# Nanobody substitutions against a Paenibacillus WYL domain-containing protein

The target was a WYL domain-containing protein from Paenibacillus.

Target sequence: MEAWMQKYKGSMVELIYSDGAERFTKRVVRILSVHGSYVLAYCTERRAVRSFALGGILAYQPLRGRGA

Starting nanobody, numbered sequentially like the target: QVQLQESGGGLVQPGGSLRLSCAASGLVDSIFAVGWFRQAPGKEREFVAMILRTVDFTDYADSVKGRFTISRDNGKNTVYLQMDSLKPEDTAVYYCAATSSPTVDFHDPNDYKSWGQGTQVTVSS

Folding the sequences together gives this model.
Amino acid sequence: MEAWMQKYKGSMVELIYSDGAERFTKRVVRILSVHGSYVLAYCTERRAVRSFALGGILAYQPLRGRGA
Amino acid sequence: QVQLQESGGGLVQPGGSLRLSCAASGLVDSIFAVGWFRQAPGKEREFVAMILRTVDFTDYADSVKGRFTISRDNGKNTVYLQMDSLKPEDTAVYYCAATSSPTVDFHDPNDYKSWGQGTQVTVSS
């Protein structure tokens, strides 16, 4: 997972993560930086930077081109 | 547990400056991020700025960019908010907050688990 995030640094990706309440959240983000156990990413929906623990990410895939 | 104590608030004229401090104690090595939030009367608590404890990363609300600067001194377990070019709309109670979670929306106050008591900043002529 960390290597994939490094490969896609600067790219738009789709993440599915668990928020700890058995809910799954899907976000489209731009990966800004990767830090061993977490990533910093710009969340387009929230228009804000967020941090995601790698251990909480359930699925990830690249987006081609434009948003969403 | 983490305890936070704000200081440095006060009354200032428009265009003036204040420096807020947030001193942390307790399990300070567990802190992932520290944020400043503010709440004006009748409004919800809003994000001002954040800083990570161990990595050089900061973010600011658009309304304060270029006027406010967040910084840290990990040797003193203290985060600072330098507020310059203050405006009447900056009048609020300012709170510092901390989270130990590396999964966090930095702008969302609900993602911060530890809070200070707040310090009043009043900007008026």

All complex structures were computed, and effects on binding were inferred from those models rather than measured.

## CDR1 and the CDR3 loop

Trial 1 put serine in place of Asp29 and methionine in place of Val34, CDR1 residues that had no steady contact with the target. Predicted binding was essentially unchanged. Neither new side chain engaged the target, which probably explains this, and the starting design remained the current lead.

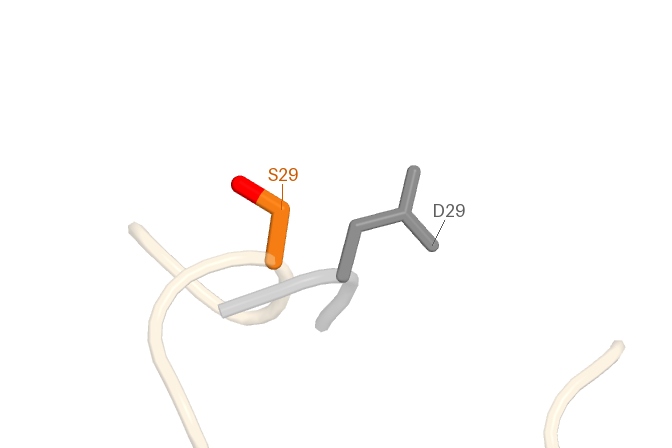
Serine in place of Asp29, with no target residue near enough to draw; close-ups show old side chains gray, new ones orange and target residues blue. Only one of the repeated predictions is pictured each time, with dashes for its possible hydrogen bonds; the discussion ignores those that don't recur across predictions.

Trial 2 introduced arginine in place of Pro102, phenylalanine in place of Thr103, leucine in place of Val104 and glutamate in place of Asp105. This CDR3 stretch had hydrogen-bonded to the target's Ser51 and Ala53, packed against its Tyr17 and Phe52, and formed a salt bridge with its Arg46. The modelled interface deteriorated sharply, leaving no reliable pose. Every replacement was larger and may have crowded the loop against the target strand.

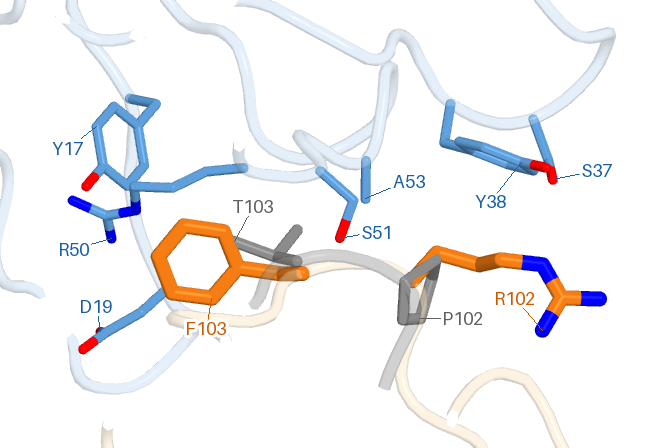
Arginine in place of Pro102 and phenylalanine in place of Thr103, near target Tyr17, Tyr38 and Ser51.

In trial 3, serine took the place of Asp105, the partner of target Arg46, and glutamine that of Phe106, which lay against target Leu40, Val49, Arg50 and Ser51. The pair was predicted to weaken binding greatly, and the nanobody could not be placed with confidence. Losing the charge, the aromatic packing or both could have been responsible.

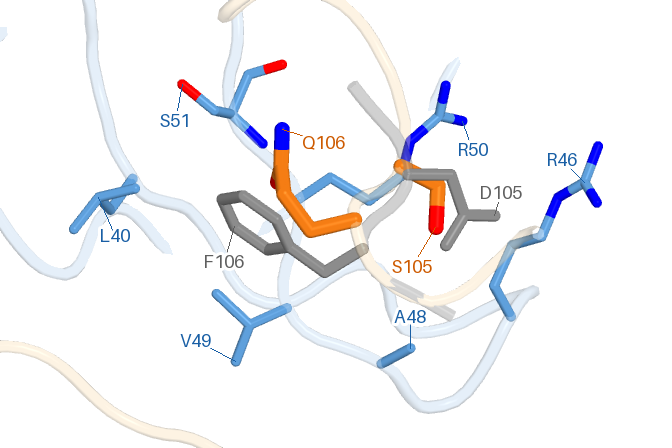
Serine in place of Asp105 and glutamine in place of Phe106, overlaid on the earlier pose beside target Leu40, Arg46 and Arg50.

Trial 4 combined tyrosine in place of Phe57, a CDR2 residue resting on target Leu40 and Val49, with tryptophan in place of the salt-bridging Asp105. Predicted binding was much reduced, with no dependable binding mode. A bulky, neutral indole seemed a poor match for the target's Arg46 and Arg50, although it was not tested alone.

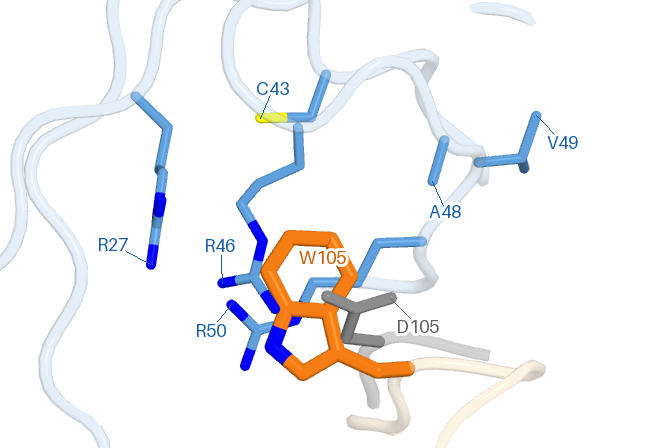
Tryptophan in place of Asp105, near target Arg27, Arg46 and Arg50.

Trial 5 placed asparagine at Thr103 and methionine at His107. The threonine had packed on target Tyr17 and Phe52 and hydrogen-bonded to the backbone of target Ala53, while the histidine had touched target Ala48. Predicted binding improved, and this variant became the current lead. Asn103 hydrogen-bonded to the target's Tyr17 and Arg50, whereas Met107 only grazed its Arg46 and Ala48. The amide's new bonds plausibly outweighed the lost contacts, which included Pro102 with target Ala53 and Asp105 with target Arg50.

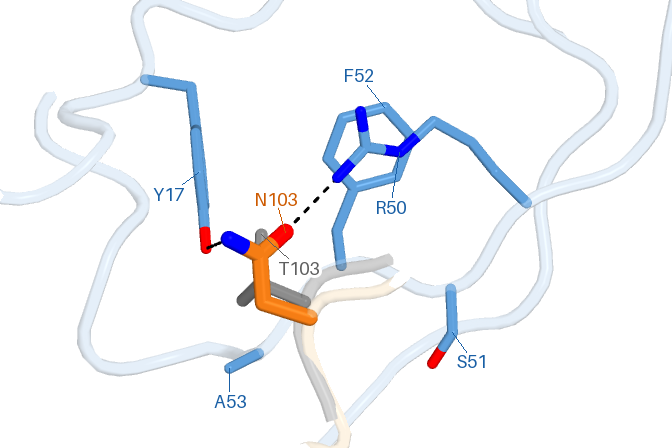
Asparagine in place of Thr103, among target Tyr17, Arg50, Phe52 and Ala53.

## The target strand around Ser51 and its CDR2 flank

Trial 6 tested alanine in place of Val104, whose backbone paired with that of target Ser51, and leucine in place of Phe106, which covered the surface around target Leu40. These substitutions were predicted to impair binding severely, and no convincing pose emerged. Because alanine can make the same backbone bond, loss of the broad aromatic ring was the likelier cause.

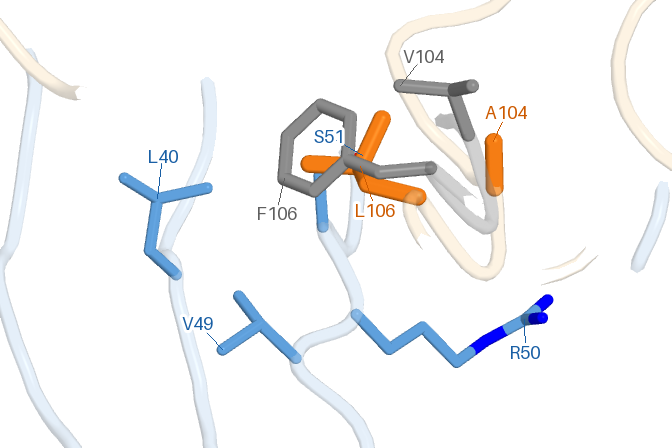
Alanine in place of Val104 and leucine in place of Phe106, beside target Leu40, Val49, Arg50 and Ser51.

Trial 7 put tyrosine in place of Asp59, which only brushed target Val49, and asparagine in place of Asp105, still paired with target Arg46. Predicted binding fell steeply and the docking became uncertain. Asparagine keeps aspartate's shape without its charge, suggesting that the salt bridge mattered, though the tyrosine may also have interfered.

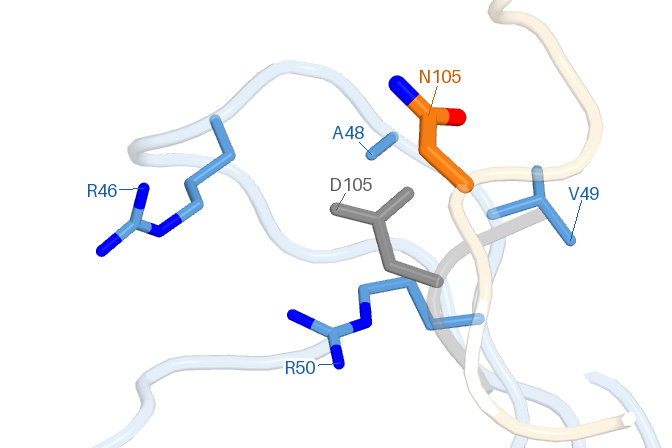
Asparagine in place of Asp105, near target Arg46 and Arg50.

Trial 8 brought asparagine in place of Asp59, phenylalanine in place of Asn103, and isoleucine in place of both Pro102 and Val104. Asp59 had skimmed target Val49, while the CDR3 residues had packed on target Tyr38 and bonded to target Tyr17, Arg50 and Ser51. The modelled interface deteriorated badly, yielding no trustworthy arrangement. Phenylalanine could not supply the amide's hydrogen bonds and may have been too large for the site.

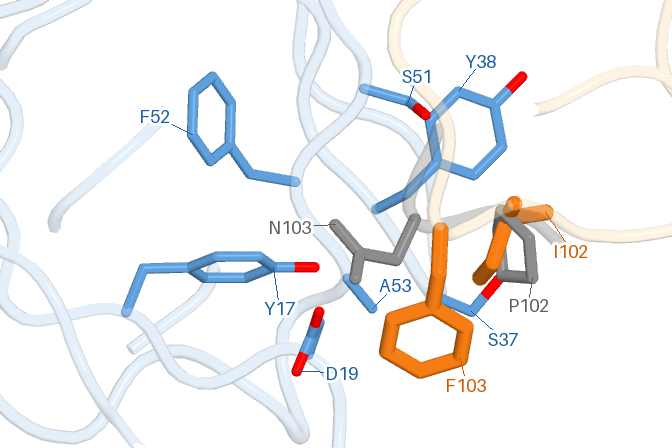
Isoleucine in place of Pro102 and phenylalanine in place of Asn103, near target Tyr17, Tyr38 and Phe52.

Trial 9 used tryptophan in place of Pro102, which lay on target Tyr38 and bonded through its backbone to target Ser51, and tyrosine in place of the loosely engaged Met107. Binding was predicted to be far weaker, and the complex had no well-defined geometry. Either ring may have been too bulky for its position.

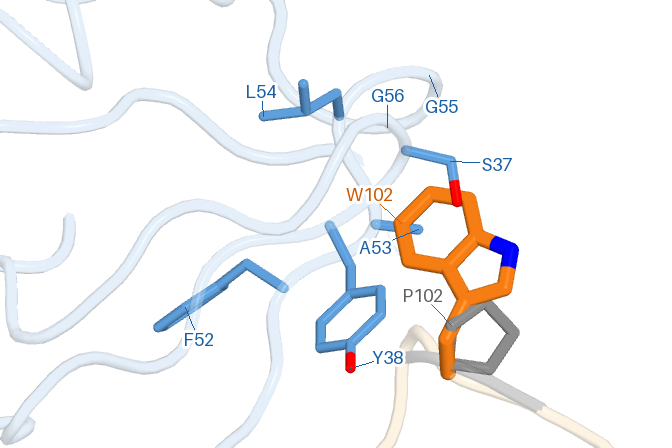
Tryptophan in place of Pro102, overlaid on the earlier pose near target Ser37, Tyr38 and Ala53.

In trial 10, tyrosine stood in place of Phe57, which packed on target Leu40 and Val49, and serine in place of Val104, the backbone partner of target Ser51. Predicted binding stayed about level, and neither substitution was kept. Tyr57 preserved the packing, Ser104 kept and added to the backbone bonding, and Pro102 gained a backbone bond to target Ala53. Position 104 thus appeared to work through its main chain, and the tolerated tyrosine pointed to Trp105 as the problem in trial 4.

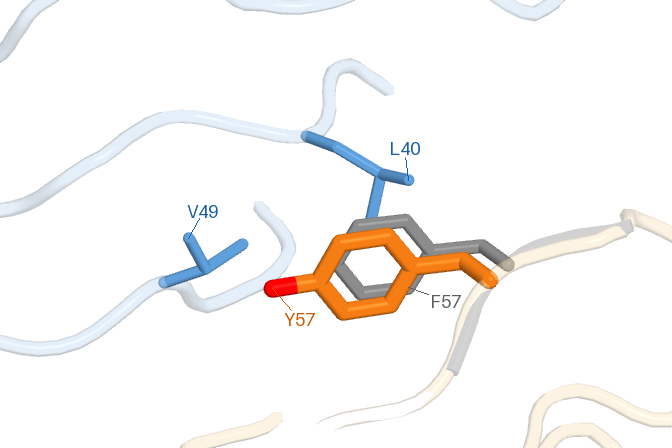
Tyrosine in place of Phe57, beside target Leu40 and Val49.

## CDR3 at target Tyr17, Tyr38 and Arg50

Trial 11 paired isoleucine in place of Pro102, which rested on target Tyr38, with alanine in place of Asn103, which hydrogen-bonded to target Tyr17 and Arg50. The modelled interface was neither better nor worse, so the current lead stood. Ile102 spread across the target's Ser37, Tyr38 and Ala53, but Ala103 made only glancing contact. Val104 gained bonding to target Ser51, and Asp105 again packed on target Arg50. These gains may have offset the lost polar bonds.

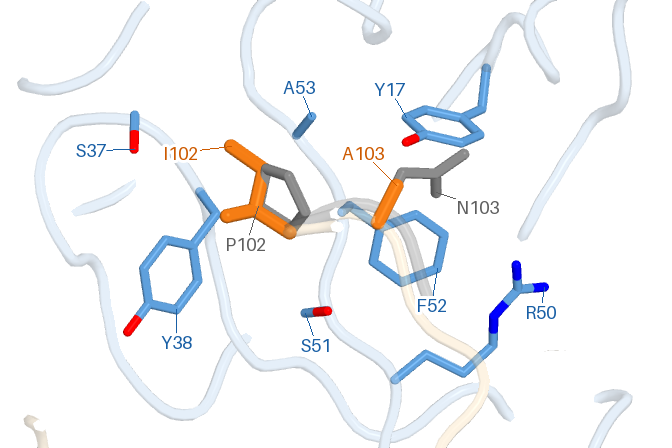
Isoleucine in place of Pro102 and alanine in place of Asn103, near target Tyr17, Ser37, Tyr38 and Ala53.

Trial 12 introduced isoleucine in place of Pro102, aspartate in place of Asn103, alanine in place of Val104 and arginine in place of Met107. The outgoing residues had contacted target Tyr38, Tyr17, Arg50 and Ser51, with methionine just reaching target Arg46 and Ala48. The set was predicted to strengthen binding and was carried forward as the current lead.

Ile102 again covered the target's Ser37, Tyr38 and Ala53, while Asp103 kept the hydrogen bond to target Tyr17 and formed a salt bridge with target Arg50. Ala104 bonded to target Ser51 through its backbone, and Arg107 packed on target Ala48. Wider packing together with a complementary charge was a plausible explanation, but no substitution was isolated. The tolerated alanine also cast further suspicion on Leu106 in trial 6.

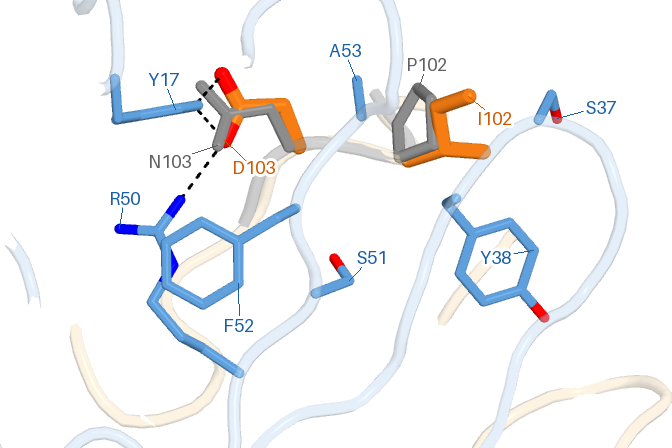
Isoleucine in place of Pro102 and aspartate in place of Asn103, near target Tyr17, Tyr38 and Arg50.

Trial 13 put serine in place of the non-contacting Asp29, valine in place of Phe57, proline in place of Asp103 and tyrosine in place of Arg107. The last three had engaged target Leu40 and Val49, Tyr17 and Arg50, and Ala48, respectively. Predicted binding was greatly reduced, without a credible pose. Proline removed the carboxylate and may have distorted the loop, while valine offered less packing surface than a ring.

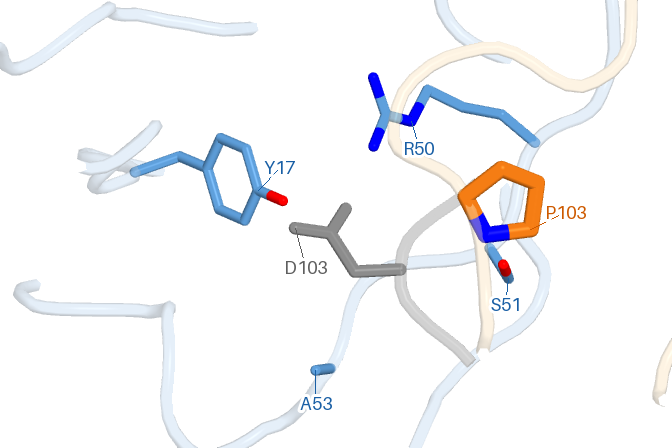
Proline in place of Asp103, overlaid on the earlier pose near target Tyr17 and Arg50.

Trial 14 also used serine in place of Asp29 and proline in place of Asp103, now with glycine in place of Val55 and valine in place of Ala104. Val55 had touched target His35, and Ala104 had bonded to target Ser51. The modelled interface deteriorated markedly, and the nanobody's position was unresolved. Since Ser29 and Val104 had been tolerated earlier, the proline or the lost valine packing was more likely at fault.

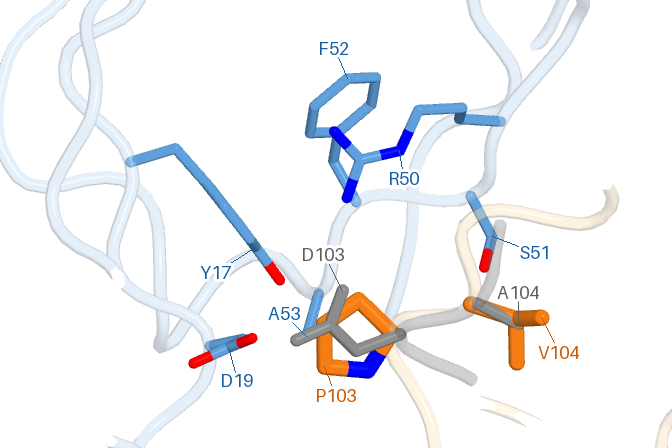
Proline in place of Asp103 and valine in place of Ala104, near target Tyr17, Arg50 and Ser51.

## The target's Tyr38 and Leu40 surface and Arg46

Trial 15 tested tyrosine in place of Phe32, isoleucine in place of Leu52, glycine in place of Asp103 and aspartate in place of Ala104. Phe32 had packed on target Tyr38 and Ser51, Leu52 on target Leu40, and the CDR3 pair had bonded to target Tyr17, Arg50 and Ser51. A large loss of binding was predicted, with no reliable complex. Shifting the acid along the loop may have misplaced its charge, and glycine may have loosened the backbone, but the other substitutions could also have contributed.

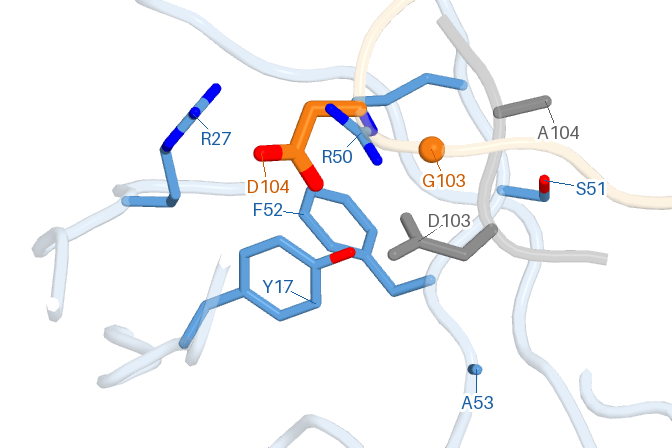
Glycine in place of Asp103 and aspartate in place of Ala104, overlaid on the earlier pose near target Tyr17, Arg50 and Ser51.

Trial 16 combined tyrosine in place of Phe32, asparagine in place of Asp59, leucine in place of Ile102 and phenylalanine in place of Asp105. Phe32 and Ile102 had both lain against target Tyr38, Asp105 had paired with target Arg46, and Asp59 had no steady contact. Together they were predicted to impair binding heavily, leaving the pose in doubt. This matched the earlier variants that lacked a charge at position 105, although altered packing on target Tyr38 could not be excluded.

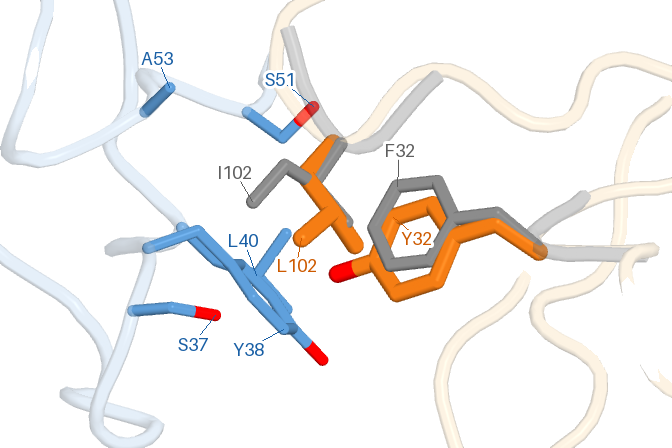
Tyrosine in place of Phe32 and leucine in place of Ile102, overlaid on the earlier pose near target Ser37, Tyr38 and Ala53.

Trial 17 put glutamate in place of Asp105, salt-bridged to target Arg46, and asparagine in place of Arg107, which packed on target Ala48. Predicted binding was reduced, and the variant was set aside. Glu105 kept the salt bridge and reached target Ala48 and Arg50, while Asn107 touched the target only lightly. Phe57 gained packing on target Leu32, and Phe106 a backbone bond to target Val49. These contacts did not readily explain the decline.

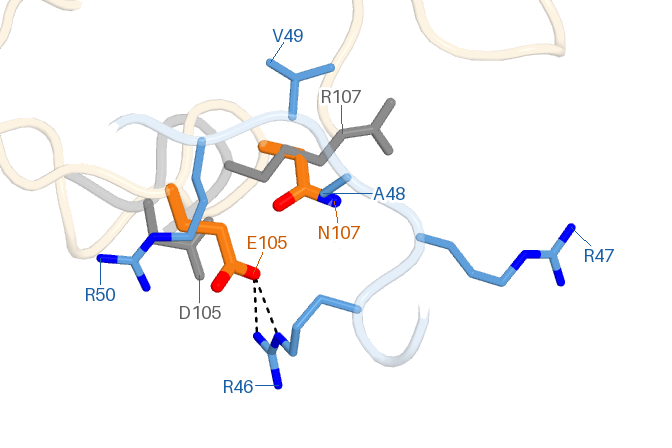
Glutamate in place of Asp105 and asparagine in place of Arg107, near target Arg46, Ala48 and Arg50.

## The overall interface

The best design came from trial 12, with isoleucine in place of the original Pro102, aspartate in place of Thr103, alanine in place of Val104 and arginine in place of His107. Its predicted binding was greatly improved over the start, although confidence in the modelled interface was only moderate.

Final sequence: QVQLQESGGGLVQPGGSLRLSCAASGLVDSIFAVGWFRQAPGKEREFVAMILRTVDFTDYADSVKGRFTISRDNGKNTVYLQMDSLKPEDTAVYYCAATSSIDADFRDPNDYKSWGQGTQVTVSS

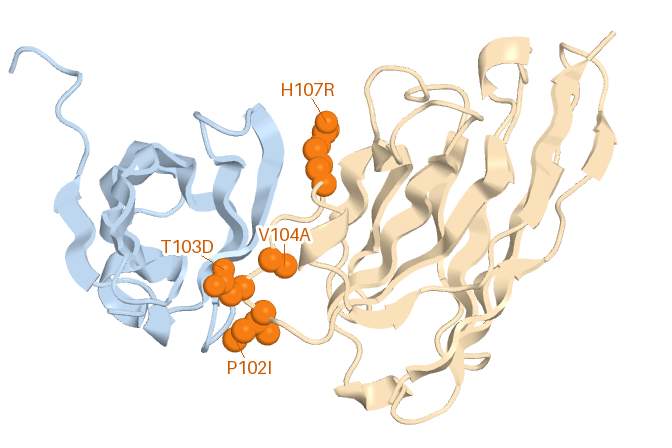
The final complex, with the target pale blue, the binder pale orange and side chains that differ from the start as orange spheres.

The predictions favored a CDR3 that paired with the target strand at Ser51 and offered aspartates at binder positions 103 and 105, the first facing target Tyr17 and Arg50 and the second facing target Arg46. Isoleucine suited position 102 against target Tyr38 and Ala53. Position 104 accepted small, neutral residues, and position 107 made minor contact with no clear preference. Nonpolar packing completed the interface, with Phe106, Leu52 and an aromatic residue at 57 around target Leu40, Phe32 on target Tyr38, and Val55 on target His35.

The models argued against neutralizing Asp105, replacing Phe106, putting arginine or tryptophan at 102, or putting phenylalanine, proline or glycine at 103. Each of these was tried only alongside other substitutions, so its individual cost remained an inference.